# Substitutions in a minibinder against a YdhG-like domain

An aspartate stands out on a helix of the target, a YdhG-like domain-containing protein from Bacteroidota, placing a negative charge beside a patch of aliphatic side chains. A 66-residue helical minibinder directed at this site was varied one substitution at a time. All structures and changes in binding described here were computed, and none was measured.

Target sequence: MNDKEHFYLQQKEPNKSCYLALRSIIIDANPKIEETIKYSMPCFCIEKKPLCYLWKDKKTEEPYILFVDGKLLQHHKLESGTRKKMKVLPINPNQDLDLVLIQDILKMAIDLKINY

Starting binder sequence: MTEADRLDVRFQALLAAGFKSEADFQRALSLHLRISQLKGTLSMKTYREIVAAYVDYRAREARRNQ

In the starting model, Leu33 and Gln37 on the binder's second helix met that aspartate, Asp28. In the following binder loop, Gly40 formed backbone hydrogen bonds with target Leu99 and Val100, and Leu42 did likewise with target Leu97. Met44 and Tyr47, on the binder's third helix, rested against target Ser17 and Ala21. Each mutant was made from, and compared with, the current lead, which was initially the starting design.

## K45R

Lys45, on the binder's third helix, only grazed target Asp96. Its replacement by arginine was predicted to be neutral for binding.

Arg45 had equally little contact with Asp96. Exchanging one positive side chain for another at the rim probably altered little, and the substitution was not kept.

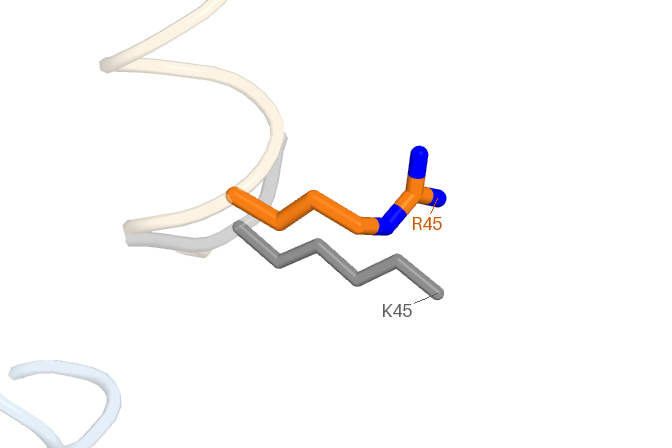
K45R is shown with the old side chain in gray and the new one in orange, while target residues, blue in other close-ups, are too distant to be drawn. The close-ups each come from a single predicted structure, whose polar contacts are dashed; the discussion ignores those that don't recur across predictions.

## Q37R

Binder Gln37 hydrogen-bonded to target Asp28 and lay against Leu99. The Q37R mutant was expected to bind about as avidly as the current lead.

Arg37 formed a salt bridge with Asp28 and still touched Leu99, while binder Met44 gained contact with target Gln95. Trading an existing hydrogen bond for a charge pair may have brought little net benefit. Gln37 stayed.

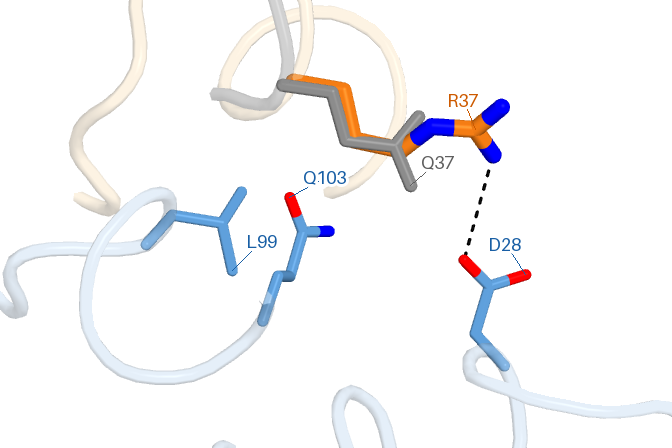
Q37R is shown with target Asp28, Leu99 and Gln103.

## L33Y

Leu33, on the binder's second helix, leaned against target Asp28. With L33Y, the modelled association seemed to hold.

Tyr33 contacted target Ile25, Asp28 and Leu99 and hydrogen-bonded to Asp28 and Gln103; binder Leu42 also reached target Ala21. The cost of removing water from polar groups may have offset these additions. The richer set of contacts did not displace the current lead.

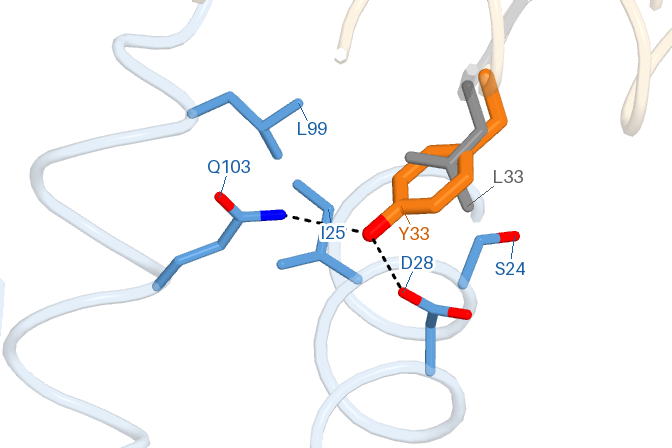
L33Y is shown with target Ser24, Ile25, Asp28, Leu99 and Gln103.

## T41R

Thr41, in the binder's loop, made only glancing contact with target Leu97 and Leu99. For T41R, the model expected binding to stay about level.

Arg41 lay against target Asp96 and hydrogen-bonded to its backbone. Immobilizing a long, flexible side chain carries a cost, which perhaps cancelled the gain. Threonine was retained.

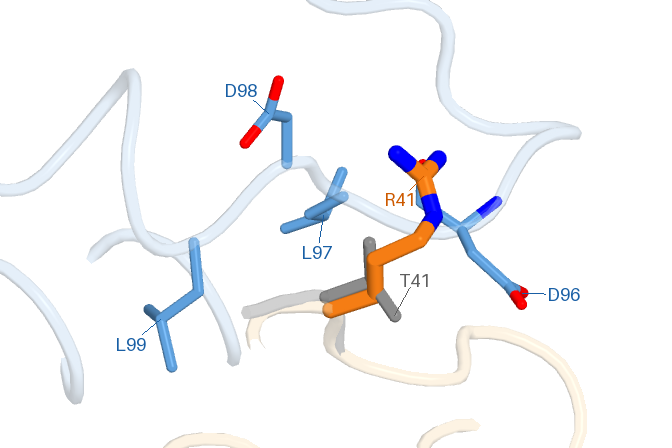
T41R is shown with target Asp96, Leu97, Asp98 and Leu99.

## S36F

Ser36, on the binder's second helix, just brushed target Leu99. Binding after S36F was tentatively predicted to be reduced.

The mutant could not be placed reliably on the target, so its contacts were unknown. A phenyl ring may have been too large for the space around the serine, and the substitution was dropped.

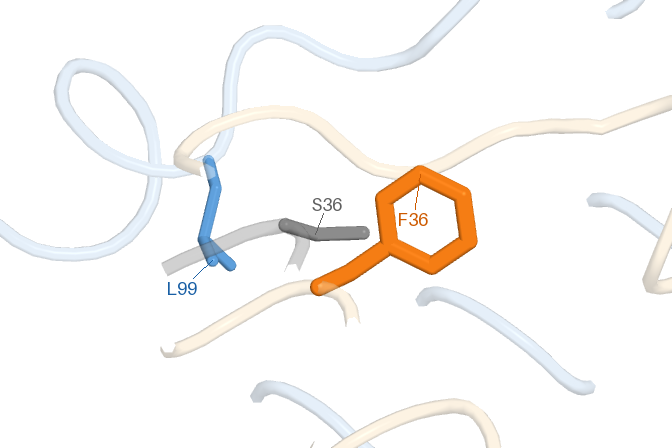
S36F is shown with target Leu99.

## M44W

Binder Met44 nestled against target Ser17, Ala21 and Leu97, and its backbone hydrogen-bonded to Asp96. The predicted grip of the M44W mutant loosened.

No dependable model of this complex emerged. Methionine can bend to fit between a helix and a loop, whereas the broad, rigid indole of tryptophan plausibly could not. Met44 remained.

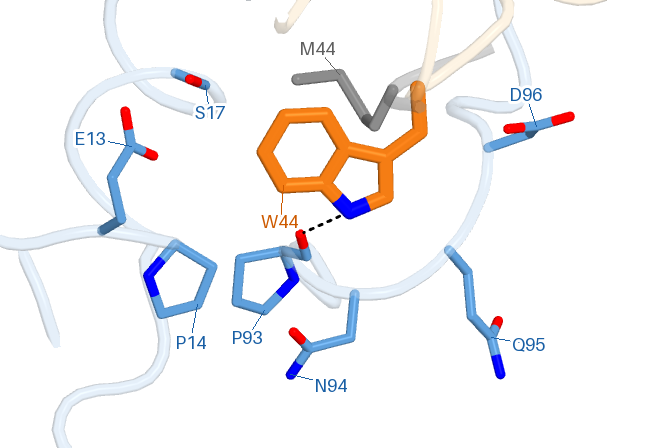
M44W is shown with target residues including Glu13, Ser17, Pro93, Gln95 and Asp96.

## R48E

Arg48, on the binder's third helix, skirted target Glu13, Pro14, Ser17 and Pro93. The computed verdict on reversing its charge was neutral for binding.

Glu48 sat near the similarly charged target Glu13. Any repulsion was apparently mild, perhaps because water screened it at the edge of the interface. The current lead was unchanged.

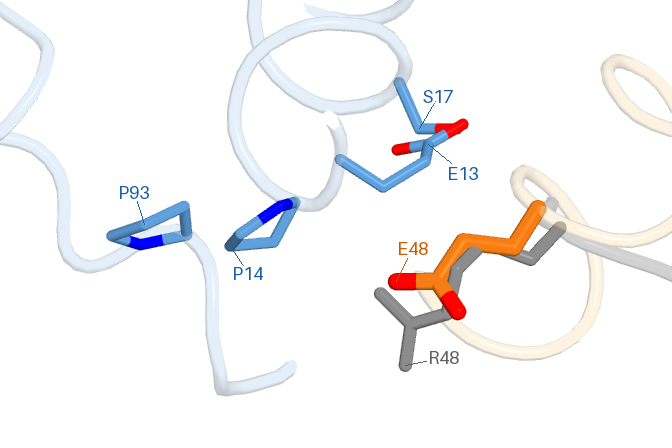
R48E is shown with target Glu13, Pro14, Ser17 and Pro93.

## L42Y

Leu42, in the binder's loop, contacted target Ile25 and Leu97 and paired with the Leu97 backbone. The L42Y mutant was predicted to bind more avidly than the current lead.

Tyr42 preserved these interactions and extended to target Ala21, while binder Tyr47 lost contact with target Leu20 and Ala21. The larger side chain may have suited the patch better, although the contacts did not establish why. L42Y was carried forward.

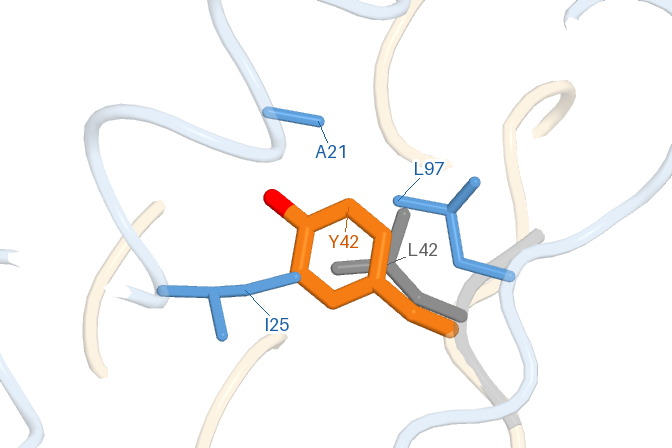
L42Y is shown with target Ala21, Ile25 and Leu97.

## G40M

Binder Gly40 joined the loop to target Leu99 and Val100 through backbone hydrogen bonds. With G40M, the computed association seemed to deteriorate.

The bound arrangement was too uncertain to interpret. Glycine permits close approaches and backbone angles that other residues resist, so adding a side chain may have disturbed the pairing. Gly40 was kept.

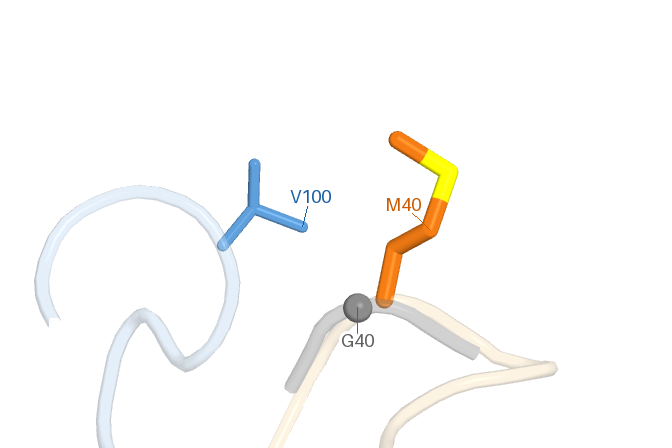
G40M is shown with target Val100.

## T41R again

Binder Thr41, now next to Tyr42, still scarcely reached target Leu97 and Leu99. For T41R in this setting, the model expected binding to fall.

Arg41 again touched target Asp96 and hydrogen-bonded to its backbone, so the contacts did not explain the difference from the earlier neutral result. The effect of a substitution can depend on its neighbours. Thr41 stayed.

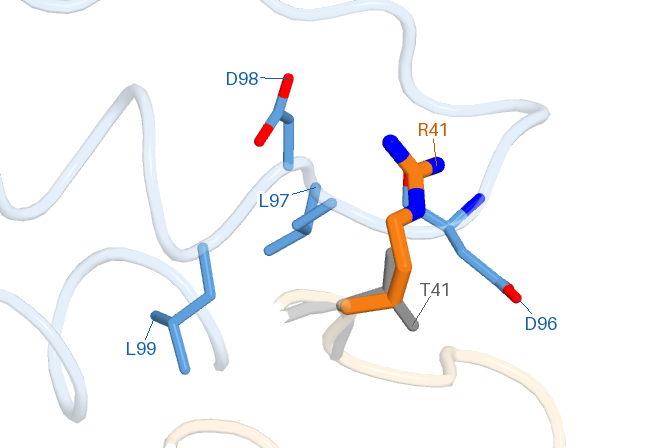
T41R is shown beside target Asp96, Leu97, Asp98 and Leu99.

## S36F again

In the current lead, binder Ser36 remained in marginal contact with target Leu99. Predicted binding after S36F appeared greatly reduced.

Once more, no trustworthy placement was obtained. Losses in both backgrounds were consistent with a lack of room for the ring, and serine was retained.

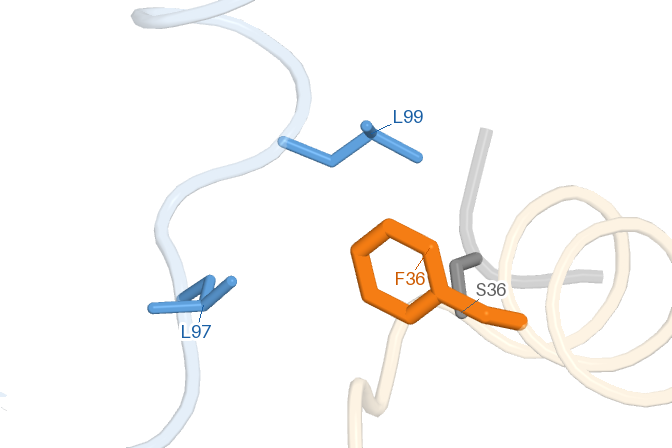
S36F is shown with target Leu97 and Leu99.

## Q37K

Binder Gln37 still rested on target Leu99, but in the current lead it lacked its earlier hydrogen bond to Asp28. The modelled grip of the Q37K mutant tightened.

Lys37 formed a salt bridge with Asp28 and kept the Leu99 contact, although binder Leu33 lost its own contact with Leu99. Arginine had made such a bridge without benefit, but it had replaced a hydrogen bond, whereas lysine may have filled a vacancy. Because both side chain and background differed, this explanation remained an inference. Q37K+L42Y became the current lead.

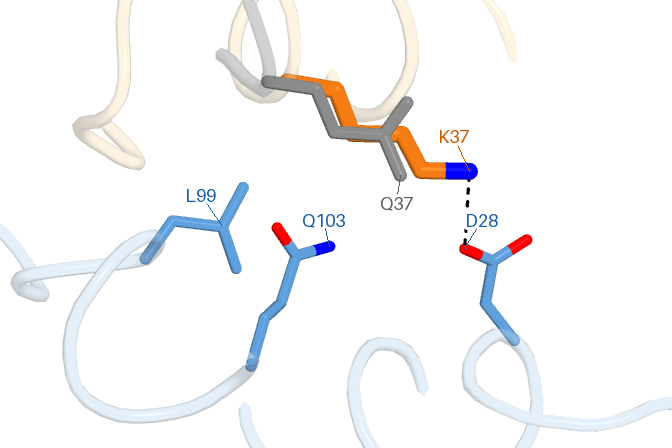
Q37K is shown with target Asp28, Leu99 and Gln103.

## K37M

Binder Lys37 paired with target Asp28 and lay along Leu99. Substituting methionine was predicted to be strongly destabilizing for binding.

Met37 retained the Leu99 contact but lost the salt bridge. New contacts from binder Leu33 to target Leu99 and from binder Tyr47 to target Leu20 did not compensate. Since methionine resembles lysine in size and flexibility, the missing charged group was the likely cause. Lys37 was kept.

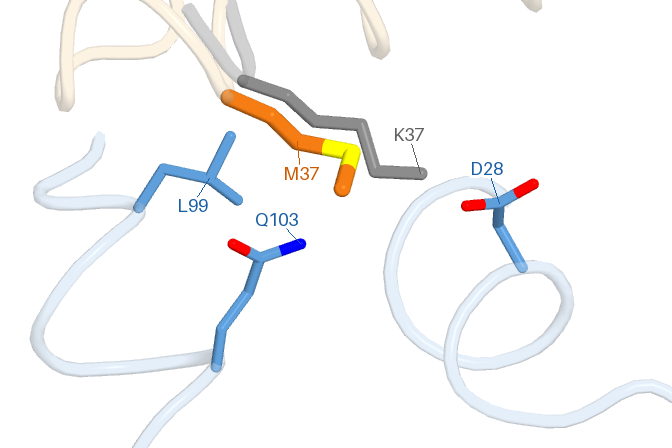
K37M is shown with target Asp28, Leu99 and Gln103.

## Y42F

Binder Tyr42 covered target Ala21, Ile25 and Leu97 and paired with the Leu97 backbone. The Y42F mutant, lacking only the hydroxyl, was expected to bind less avidly than the current lead.

Phe42 made the same contacts, leaving the loss unexplained. The hydroxyl may have favored solvation or the position of the loop; ring packing alone seemed insufficient to account for tyrosine's advantage. Tyr42 remained.

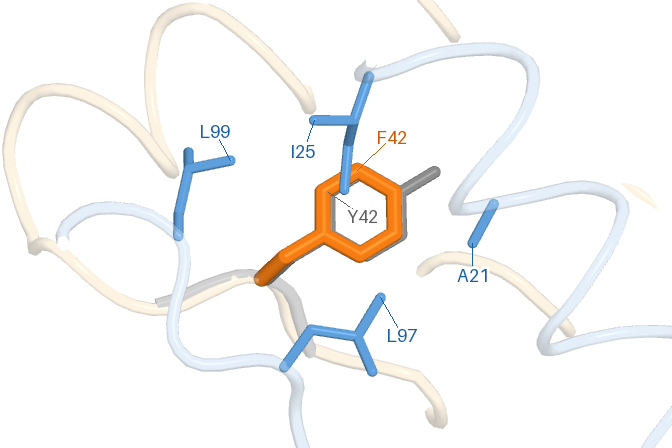
Y42F is shown with target Ala21, Ile25, Leu97 and Leu99.

## Y47Q

Tyr47, on the binder's third helix, touched only target Ser17 in the current lead. With Y47Q, the predicted association seemed to improve greatly.

Gln47 hydrogen-bonded to the Ser17 backbone and fitted against Ser17 and Ala21. Elsewhere, binder Met44 gained target Cys18 and Gln95 but left Ala21, binder Leu33 regained target Leu99, and binder Gly40 lost its backbone bonds to target Leu99 and Val100. The slimmer amide probably supplied a well-placed hydrogen bond while letting the binder settle differently. Q37K+L42Y+Y47Q became the current lead.

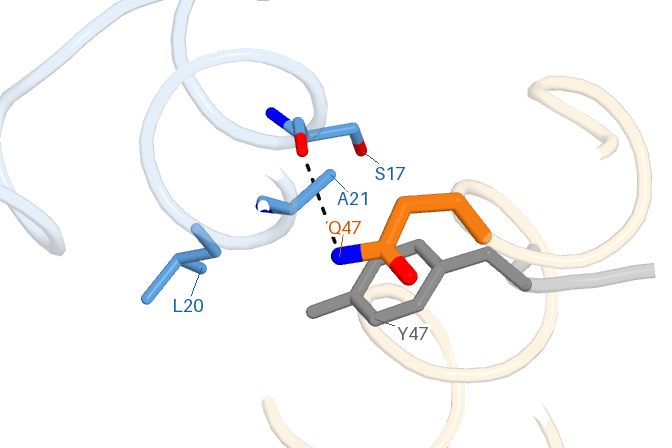
Y47Q is shown with target Ser17, Leu20 and Ala21.

## Y42E

Binder Tyr42 still lay across target Ala21, Ile25 and Leu97, with its backbone bonded to that of Leu97. For Y42E, the model expected binding to hold.

Glu42 kept the backbone pairing but gave up the packing. Binder Gly40 recovered its bond to target Leu99, and binder Met44 regained target Ala21 while losing its packing against Asp96. These adjustments may have balanced the lost ring. Together with the leucine and phenylalanine results, this hinted that a polar tip suited the position. Tyr42 was retained.

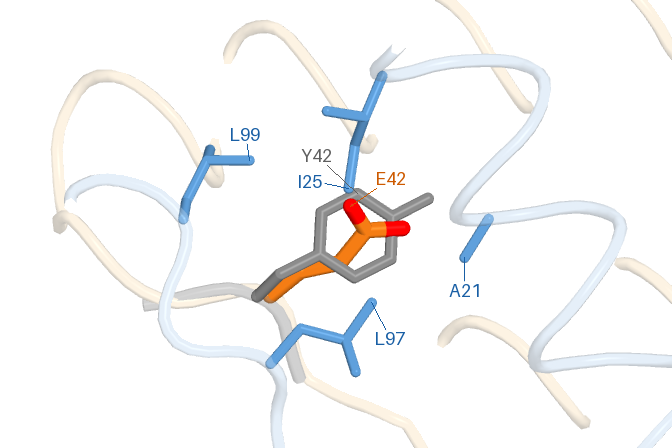
Y42E is shown with target Ala21, Ile25, Leu97 and Leu99.

## The resulting design

The best design of the series was Q37K+L42Y+Y47Q. It was predicted to bind far better than the starting design, and its interface was modelled with confidence.

Final binder sequence: MTEADRLDVRFQALLAAGFKSEADFQRALSLHLRISKLKGTYSMKTQREIVAAYVDYRAREARRNQ

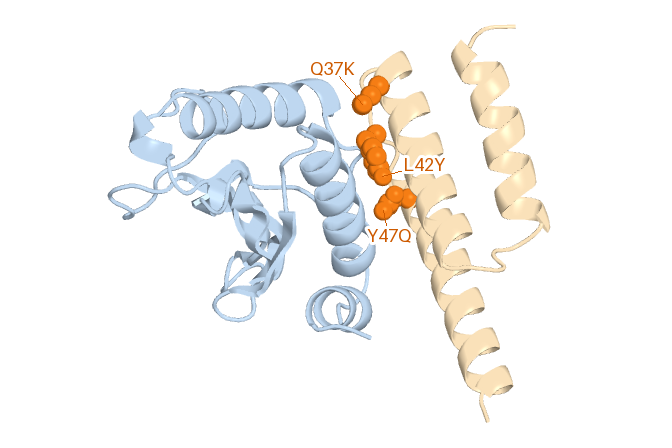
The whole final complex is shown with the target in pale blue, the binder in pale orange and the side chains of Q37K+L42Y+Y47Q as orange spheres.

## What this target wants from a binder

The predictions favored a positive charge at binder position 37, preferably lysine, opposite target Asp28, and a glutamine at position 47 that could hydrogen-bond to the backbone of target Ser17. Between them, binder position 42 paired with the backbone of target Leu97. Tyrosine ranked above leucine and phenylalanine there, although glutamate did about as well in the final background. At binder position 44, flexible methionine was preferred to tryptophan and spanned the target from Ser17 and Cys18 to Gln95, Asp96 and Leu97.

Further packing completed the modelled interface. Binder Leu33 met target Ile25, Asp28 and Leu99. Binder Phe25 touched target Leu20, binder Val51 touched target Lys16, Ser17 and Leu20, and binder Tyr54 touched target Leu9, but these last positions were never varied.

The predictions argued against methionine at binder position 37 and against added bulk in place of Ser36, Gly40 or Met44. Arginine at position 41 was neutral at best, and the substitutions tried at positions 33, 45 and 48 brought no gain. Overall, they favored well-placed polar groups around a closely fitted nonpolar patch over simply adding contacts.